# Nanobody design against ribosomal protein bS6

The target was small ribosomal subunit protein bS6 from Chloroflexota.

Target sequence: MAYELMYVVRPTVDEQTLASINEKVEKFITSAGGEVVKRDDWGKRRLAYPIAKFTEGFYAVLTFNFSPTAVRDLERALKLTEQVLRFIVVRLEDA

Starting nanobody, numbered sequentially along the chain: EVQLVESGGGVVQPGGSLRLSCVASRIRVSKRRMAWYRQTPGNQRDWLATIFPSGTIFYADSVKGRFTVSRDNAKNTVYLQMNSLRPEDTALYYCRDQTYDYWGQGTLVTVSS

All structures and effects on binding described here were computed rather than measured, and the predictions may be mistaken.

Round 1. The binder swaps Arg33→Gln, Thr56→Asn and Thr99→Gly together had a negative predicted effect. Arg33 in CDR1 had made a salt bridge to target Asp40 and rested on Val61, while Thr99 in CDR3 had leaned on target Leu92. The variant could not be placed reliably. Losing the salt bridge was a plausible cause, though the three swaps could not be separated.

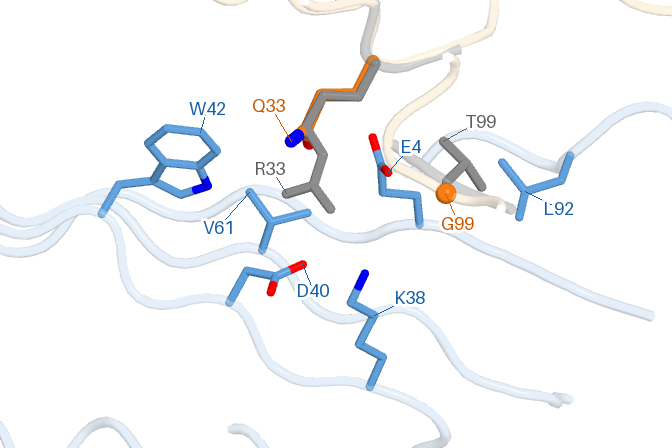
Arg33→Gln and Thr99→Gly laid onto the earlier pose near target Asp40, Val61 and Leu92, with old side chains gray, new ones orange and target residues blue. Here and below, any dashes link polar atoms that lie close in one sampled model; only those that persist from model to model count as bonds in the text.

Round 2. Ser54→Gly, Phe58→Ser and Thr99→Arg, also made in the starting design, gave a negative prediction. In CDR2, Ser54 had touched target Ile88, and Phe58 had covered target Trp42, Arg45 and Tyr59. No dependable binding mode emerged, perhaps because the smaller side chains left that surface bare. The starting sequence remained the working design.

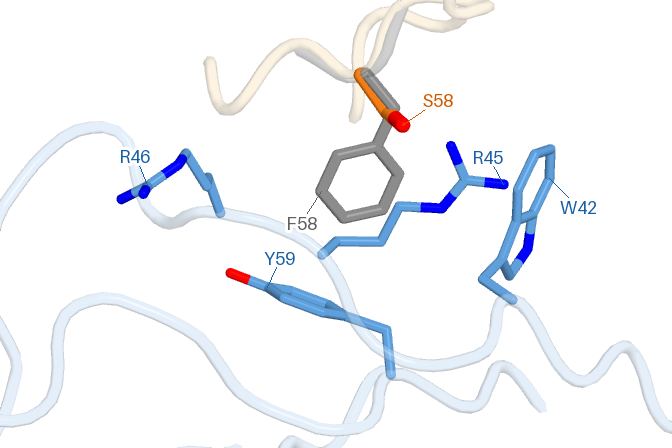
Phe58→Ser laid onto the earlier pose beside target Trp42, Arg45 and Tyr59.

Round 3. With Ile27→Val, Lys31→Arg and Thr56→Ile, the predicted effect was positive, and all three entered the working design. In CDR1, Val27 now grazed target Glu93, and Arg31 lay against that glutamate as the lysine had. In CDR2, Ile56 packed on target Met6, which threonine had only brushed. A larger nonpolar group suits methionine, although its share of the gain was not isolated.

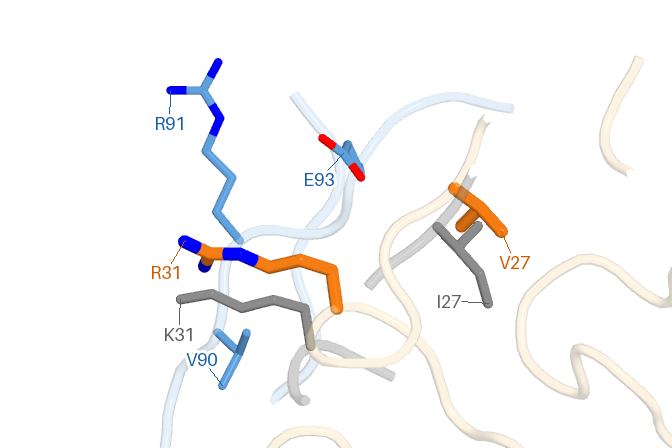
Lys31→Arg and Ile27→Val with target Val90, Arg91 and Glu93.

Round 4. Phe58→Pro alone had a strongly negative predicted effect. The ring that had spanned target Trp42, Arg45 and Tyr59 was gone, and the binder's placement became uncertain. Proline offers no comparable flat surface, and it also removes a backbone NH and restricts the chain, so both packing and local shape may have suffered.

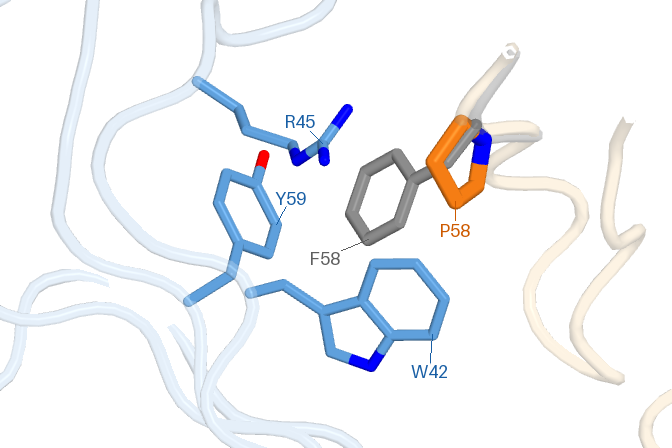
Phe58→Pro superimposed on the earlier pose, with target Trp42, Arg45 and Tyr59.

Round 5. Pro53→Ala with Thr99→Val was essentially neutral in the prediction, and the pair was not adopted. Ala53 in CDR2 kept proline's contact with target Val90 and replaced packing on Glu4 with a backbone hydrogen bond, consistent with alanine's free NH. Val99 gave up target Leu92 for a glancing touch on Thr63, while binder Arg31 picked up Leu92. Gains and losses may have cancelled.

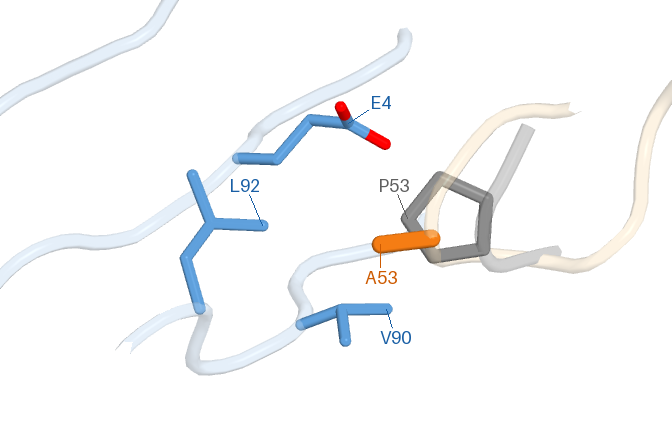
Pro53→Ala near target Glu4, Val90 and Leu92.

Round 6. Combining Arg32→Ile with Pro53→Ala and Thr99→Val produced a positive predicted effect, and all three were carried forward. Comparison with round 5 pointed to Ile32 in this background, even though it only skimmed target Glu93, whereas Arg32 had hydrogen-bonded to the backbone of Glu93 and Asp94. The benefit may have come from reseating CDR1: binder Arg31 gained a backbone-to-backbone hydrogen bond with target Glu93, and binder Val27 packed against the same residue.

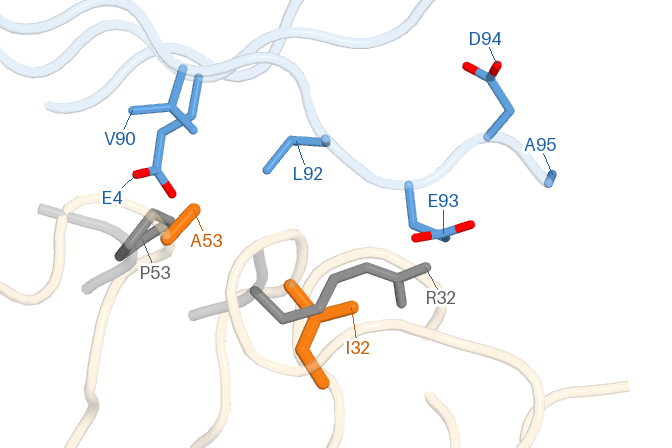
Pro53→Ala and Arg32→Ile with target Glu4, Val90, Glu93 and Asp94.

Round 7. For Ala53→Gly, the predicted effect was strongly negative. Alanine had hydrogen-bonded through its backbone to target Glu4 and packed on Val90, but glycine hardly reached Glu4. Binder Arg31 also lost its backbone bond to target Glu93. Removing one methyl group probably cost both a small hydrophobic contact and the restraint that held CDR2 in shape.

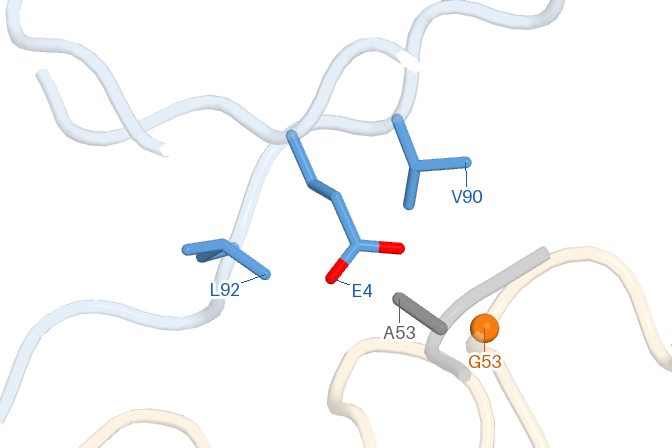
Ala53→Gly beside target Glu4, Val90 and Leu92.

Round 8. Phe52→Leu, in CDR2, had a positive predicted effect and joined the working design. Leucine kept the ring's contacts with target Glu4, Met6 and Val61 but let go of Trp42, which binder Thr50 now touched. A smaller aliphatic side chain seemingly fitted this part of the sheet better and let its neighbor approach the tryptophan.

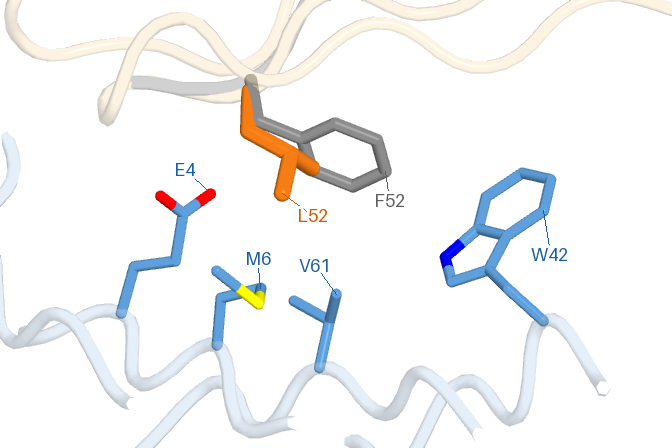
Phe52→Leu among target Glu4, Met6, Trp42 and Val61.

Round 9. Shortening the same side chain with Leu52→Val gave a sharply negative prediction. Valine still touched target Glu4 and Val61 but no longer packed on Met6. Nonpolar character alone was apparently insufficient here, and the position seemed to need enough length to reach the methionine. Leucine stayed.

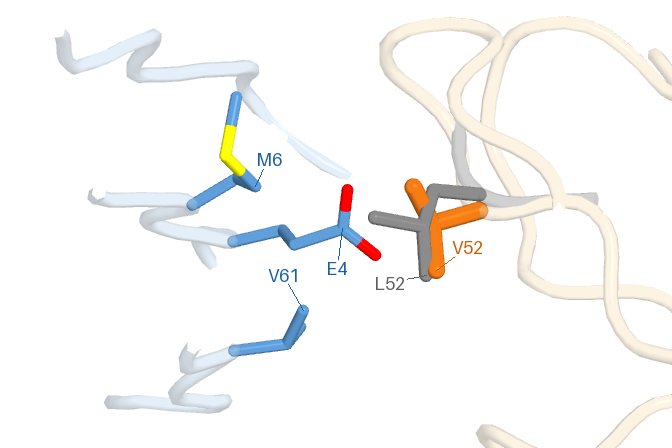
Leu52→Val with target Glu4, Met6 and Val61.

Round 10. The predicted effect of Val27→Lys was positive, so the lysine was kept. Like valine it lay against target Glu93, and it added a hydrogen bond to the backbone of Asp94. A long, positively charged side chain plausibly suited this acidic tail. The gain came despite binder Thr50 leaving target Trp42 and binder Tyr100 losing a hydrogen bond to the backbone of target Ala95.

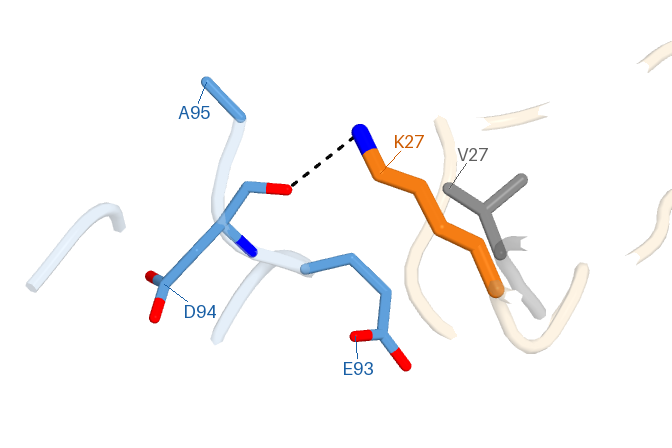
Val27→Lys alongside target Glu93, Asp94 and Ala95.

Round 11. Leu52→Lys had a large negative predicted effect. Leucine had sat against target Glu4, Met6 and Val61, and with lysine there was no trustworthy model of the complex. Although Glu4 offered an opposite charge, burying an ammonium group beside methionine and valine probably cost more than any pairing could repay.

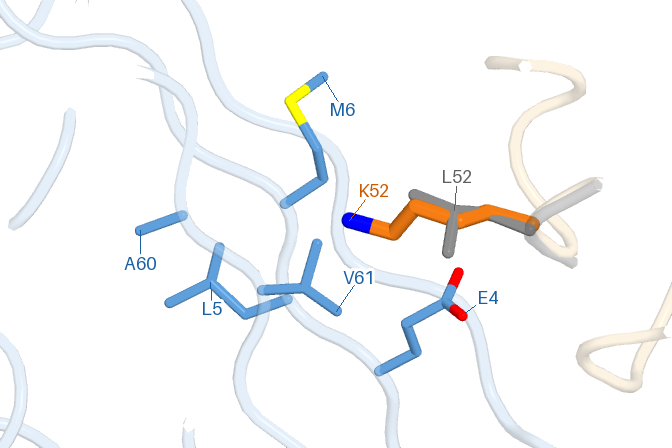
Leu52→Lys laid onto the earlier pose near target Glu4, Met6 and Val61.

Round 12. Ile56→Ser came out negative in the prediction and was dropped. Isoleucine's packing on target Met6 dwindled to a marginal touch with the small, polar serine. This single swap supported the suggestion from round 3 that nonpolar bulk at position 56 helped by covering the methionine.

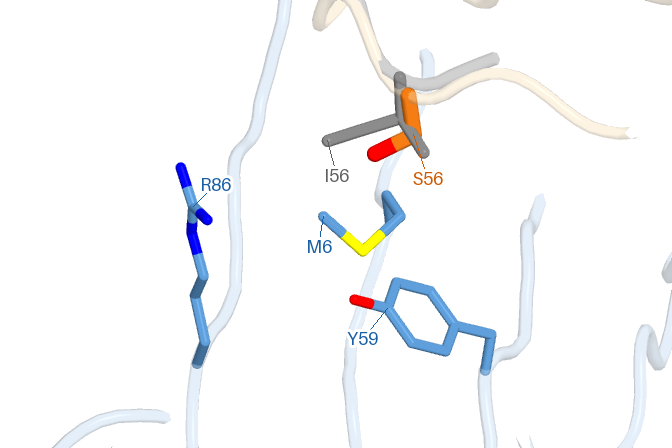
Ile56→Ser with target Met6, Tyr59 and Arg86.

Round 13. Ser30→Gly made no appreciable predicted difference, and the working design kept serine. Either residue only grazed target Val90, so this CDR1 side chain seemed to contribute little. Elsewhere, binder Arg28 gained a salt bridge to target Glu93 while binder Arg33 lost one to target Asp40, possibly an even trade.

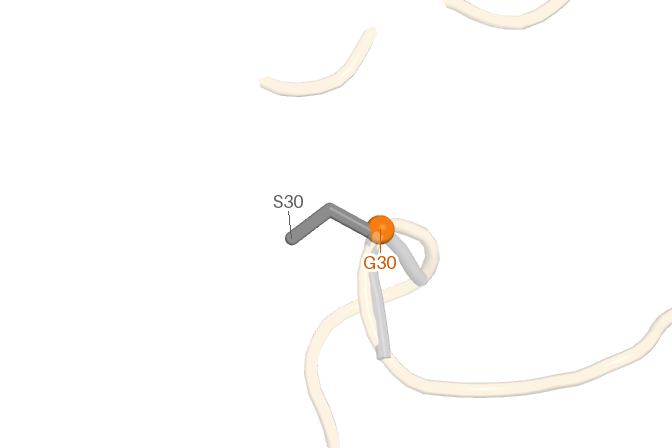
Ser30→Gly, with no target residue near enough to be drawn.

Round 14. Together, Arg33→Tyr and Ala53→Tyr had a strongly negative predicted effect. Arg33 had by now been bridging target Glu4 and Asp40 and hydrogen-bonding to Thr63. Tyr33 made hydrogen bonds to target Asp40 and Trp42 but had no charge to offer. Tyr53 kept the backbone bond to target Glu4 and packed on Leu92 instead of Val90. The binder shifted, and CDR1 lost contacts with target Glu93 and Asp94. Lost charge pairing, added bulk or both could have been responsible.

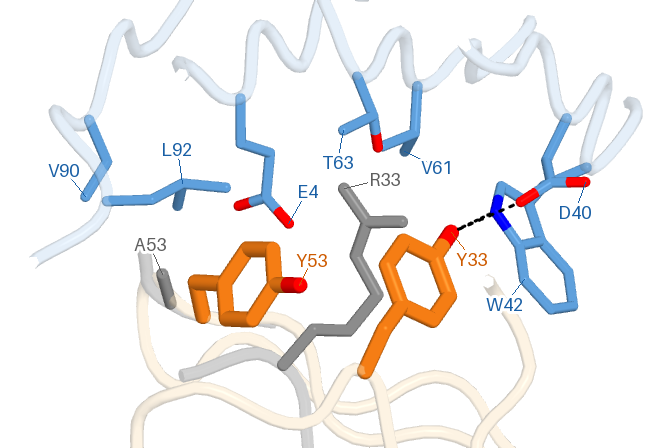
Arg33→Tyr and Ala53→Tyr with target Glu4, Asp40, Trp42 and Leu92.

Round 15. For Arg31→Ser with Leu52→Ile, the predicted effect was positive, and both were retained. Ser31 still touched target Leu92 and hydrogen-bonded to the backbone of Glu93, without placing a positive charge near target Arg91. Ile52 kept leucine's three partners, target Glu4, Met6 and Val61. Binder Arg33, Thr50 and Ala53 gained packing on target Val61, Trp42 and Glu4, respectively, although binder Lys27 lost its hold on the tail. Either reduced repulsion or a closer fit to the sheet might explain the gain.

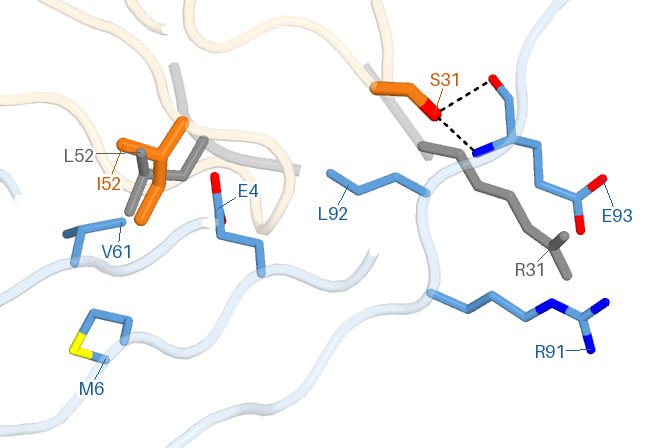
Leu52→Ile and Arg31→Ser with target Glu4, Met6, Val61, Arg91, Leu92 and Glu93.

Round 16. Thr50→Leu and Phe58→Gln yielded a heavily negative prediction. Leu50 touched target Trp42 as threonine had, but Gln58 kept only Trp42 and lost target Arg45, Tyr59 and Val61. The binder's own Tyr59 lost its backbone hydrogen bond to target Arg45, and framework Trp47 came off the target's tryptophan. The result agreed with a need for the ring at 58, though crowding by Leu50 could have contributed.

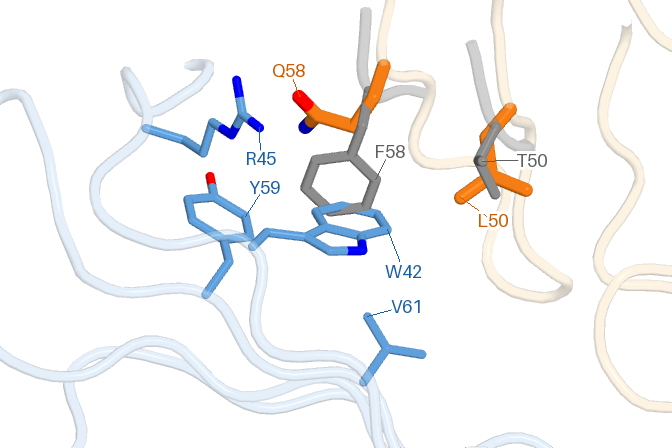
Phe58→Gln and Thr50→Leu against target Trp42, Arg45, Tyr59 and Val61.

Round 17. The predicted effect of Ser31→Arg, Ile52→Phe and Gln98→Asp was strongly negative. Arg31 again sat close to the like charge of target Arg91, and Phe52 reached target Trp42 while binder Thr50 lost it. In CDR3, Gln98 had hydrogen-bonded to target Asp40, bonded through its backbone to Lys38 and packed on Trp42. Asp98 merely brushed target Lys38, perhaps being too short and repelled by Asp40. Any of the three swaps could have shared in the loss.

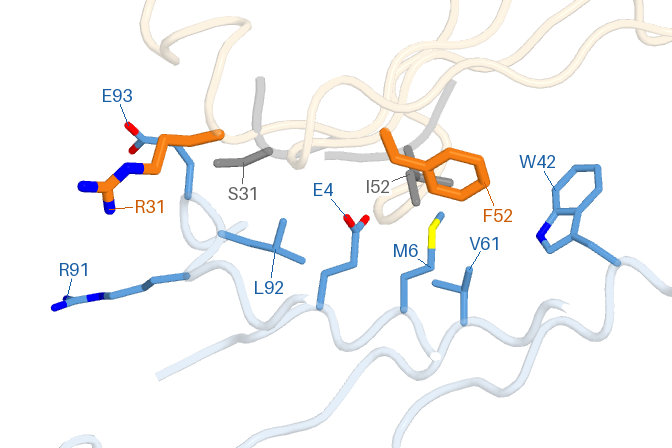
Ile52→Phe and Ser31→Arg near target Met6, Trp42, Arg91 and Glu93.

Round 18. Arg33→Lys, Ala53→Glu and Val99→Tyr had a large negative predicted effect. The variant found no reliable placement, leaving only the old contacts to interpret. Lysine may not have reproduced arginine's reach to target Glu4, Asp40 and Thr63 at once. Glu53 would have put an acid beside target Glu4, and Tyr99 a bulky ring where valine had fitted against target Lys38 and Thr63.

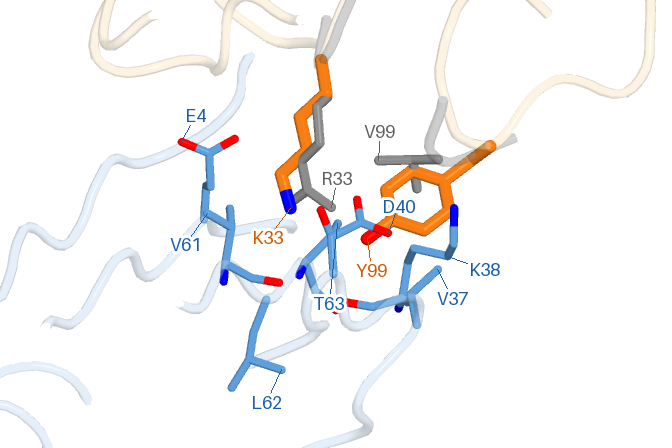
Arg33→Lys and Val99→Tyr laid onto the earlier pose, with target Glu4, Lys38, Asp40 and Thr63.

Round 19. With Arg33→Phe, Ala53→Asp and Val99→Asp, the prediction was strongly negative. The binder was modelled on a different surface, with Phe33 against target Lys24, Lys27, Phe28 and Ser31. Binder Asp53 and Asp99 formed salt bridges to target Lys24 and Lys27, respectively. Removing a positive charge and adding two negative ones probably made the binder a poor match for target Glu4 and Asp40 at the original site.

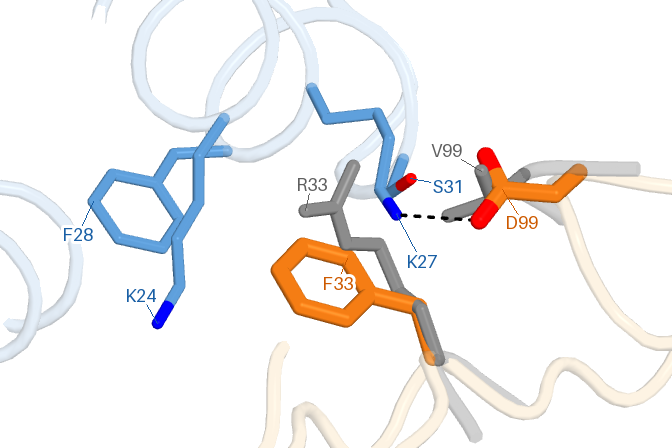
Arg33→Phe and Val99→Asp, with the old binder laid onto the new pose, near target Lys24, Lys27, Phe28 and Ser31.

The best design overall was the working design from round 15. It was predicted to be far better than the start, with a confidently modelled interface, and it carried Ile27→Lys, Lys31→Ser, Arg32→Ile, Phe52→Ile, Pro53→Ala, Thr56→Ile and Thr99→Val.

Final sequence: EVQLVESGGGVVQPGGSLRLSCVASRKRVSSIRMAWYRQTPGNQRDWLATIIASGIIFYADSVKGRFTVSRDNAKNTVYLQMNSLRPEDTALYYCRDQVYDYWGQGTLVTVSS

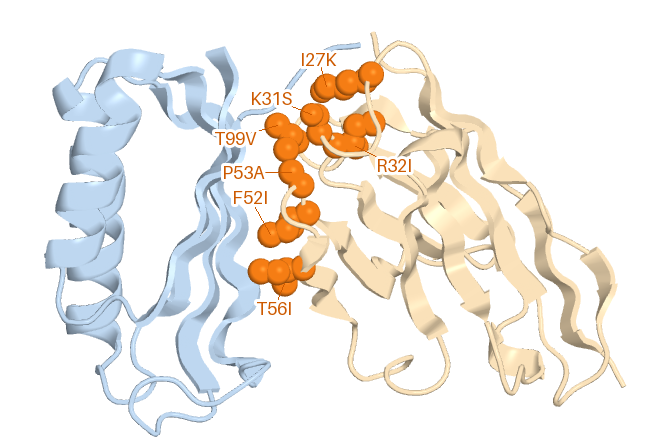
The final complex, with the target pale blue, the binder pale orange and side chains that differ from the start as orange spheres.

The predictions favored a binder that covered the target's strands with a closely fitted, largely nonpolar CDR2. That meant Phe58 across target Trp42, Arg45, Tyr59 and Val61, leucine or isoleucine at 52 reaching target Met6 and Val61, and Ile56 on the same methionine. Alanine suited position 53, where the backbone hydrogen-bonded to target Glu4.

Around that core, the favored design paired binder Arg33 with target Glu4 and Asp40 and set binder Gln98 against target Lys38, Asp40 and Trp42, although neither position was changed alone. Toward the target's acidic tail, the predictions preferred lysine to valine at 27 and isoleucine to arginine at 32, and they accommodated a small, uncharged hydrogen-bonding residue at 31. They disfavored losing the ring at 58, valine or lysine at 52, glycine at 53 and serine at 56, along with every combination that replaced Arg33 or put a bulky or acidic residue at 53.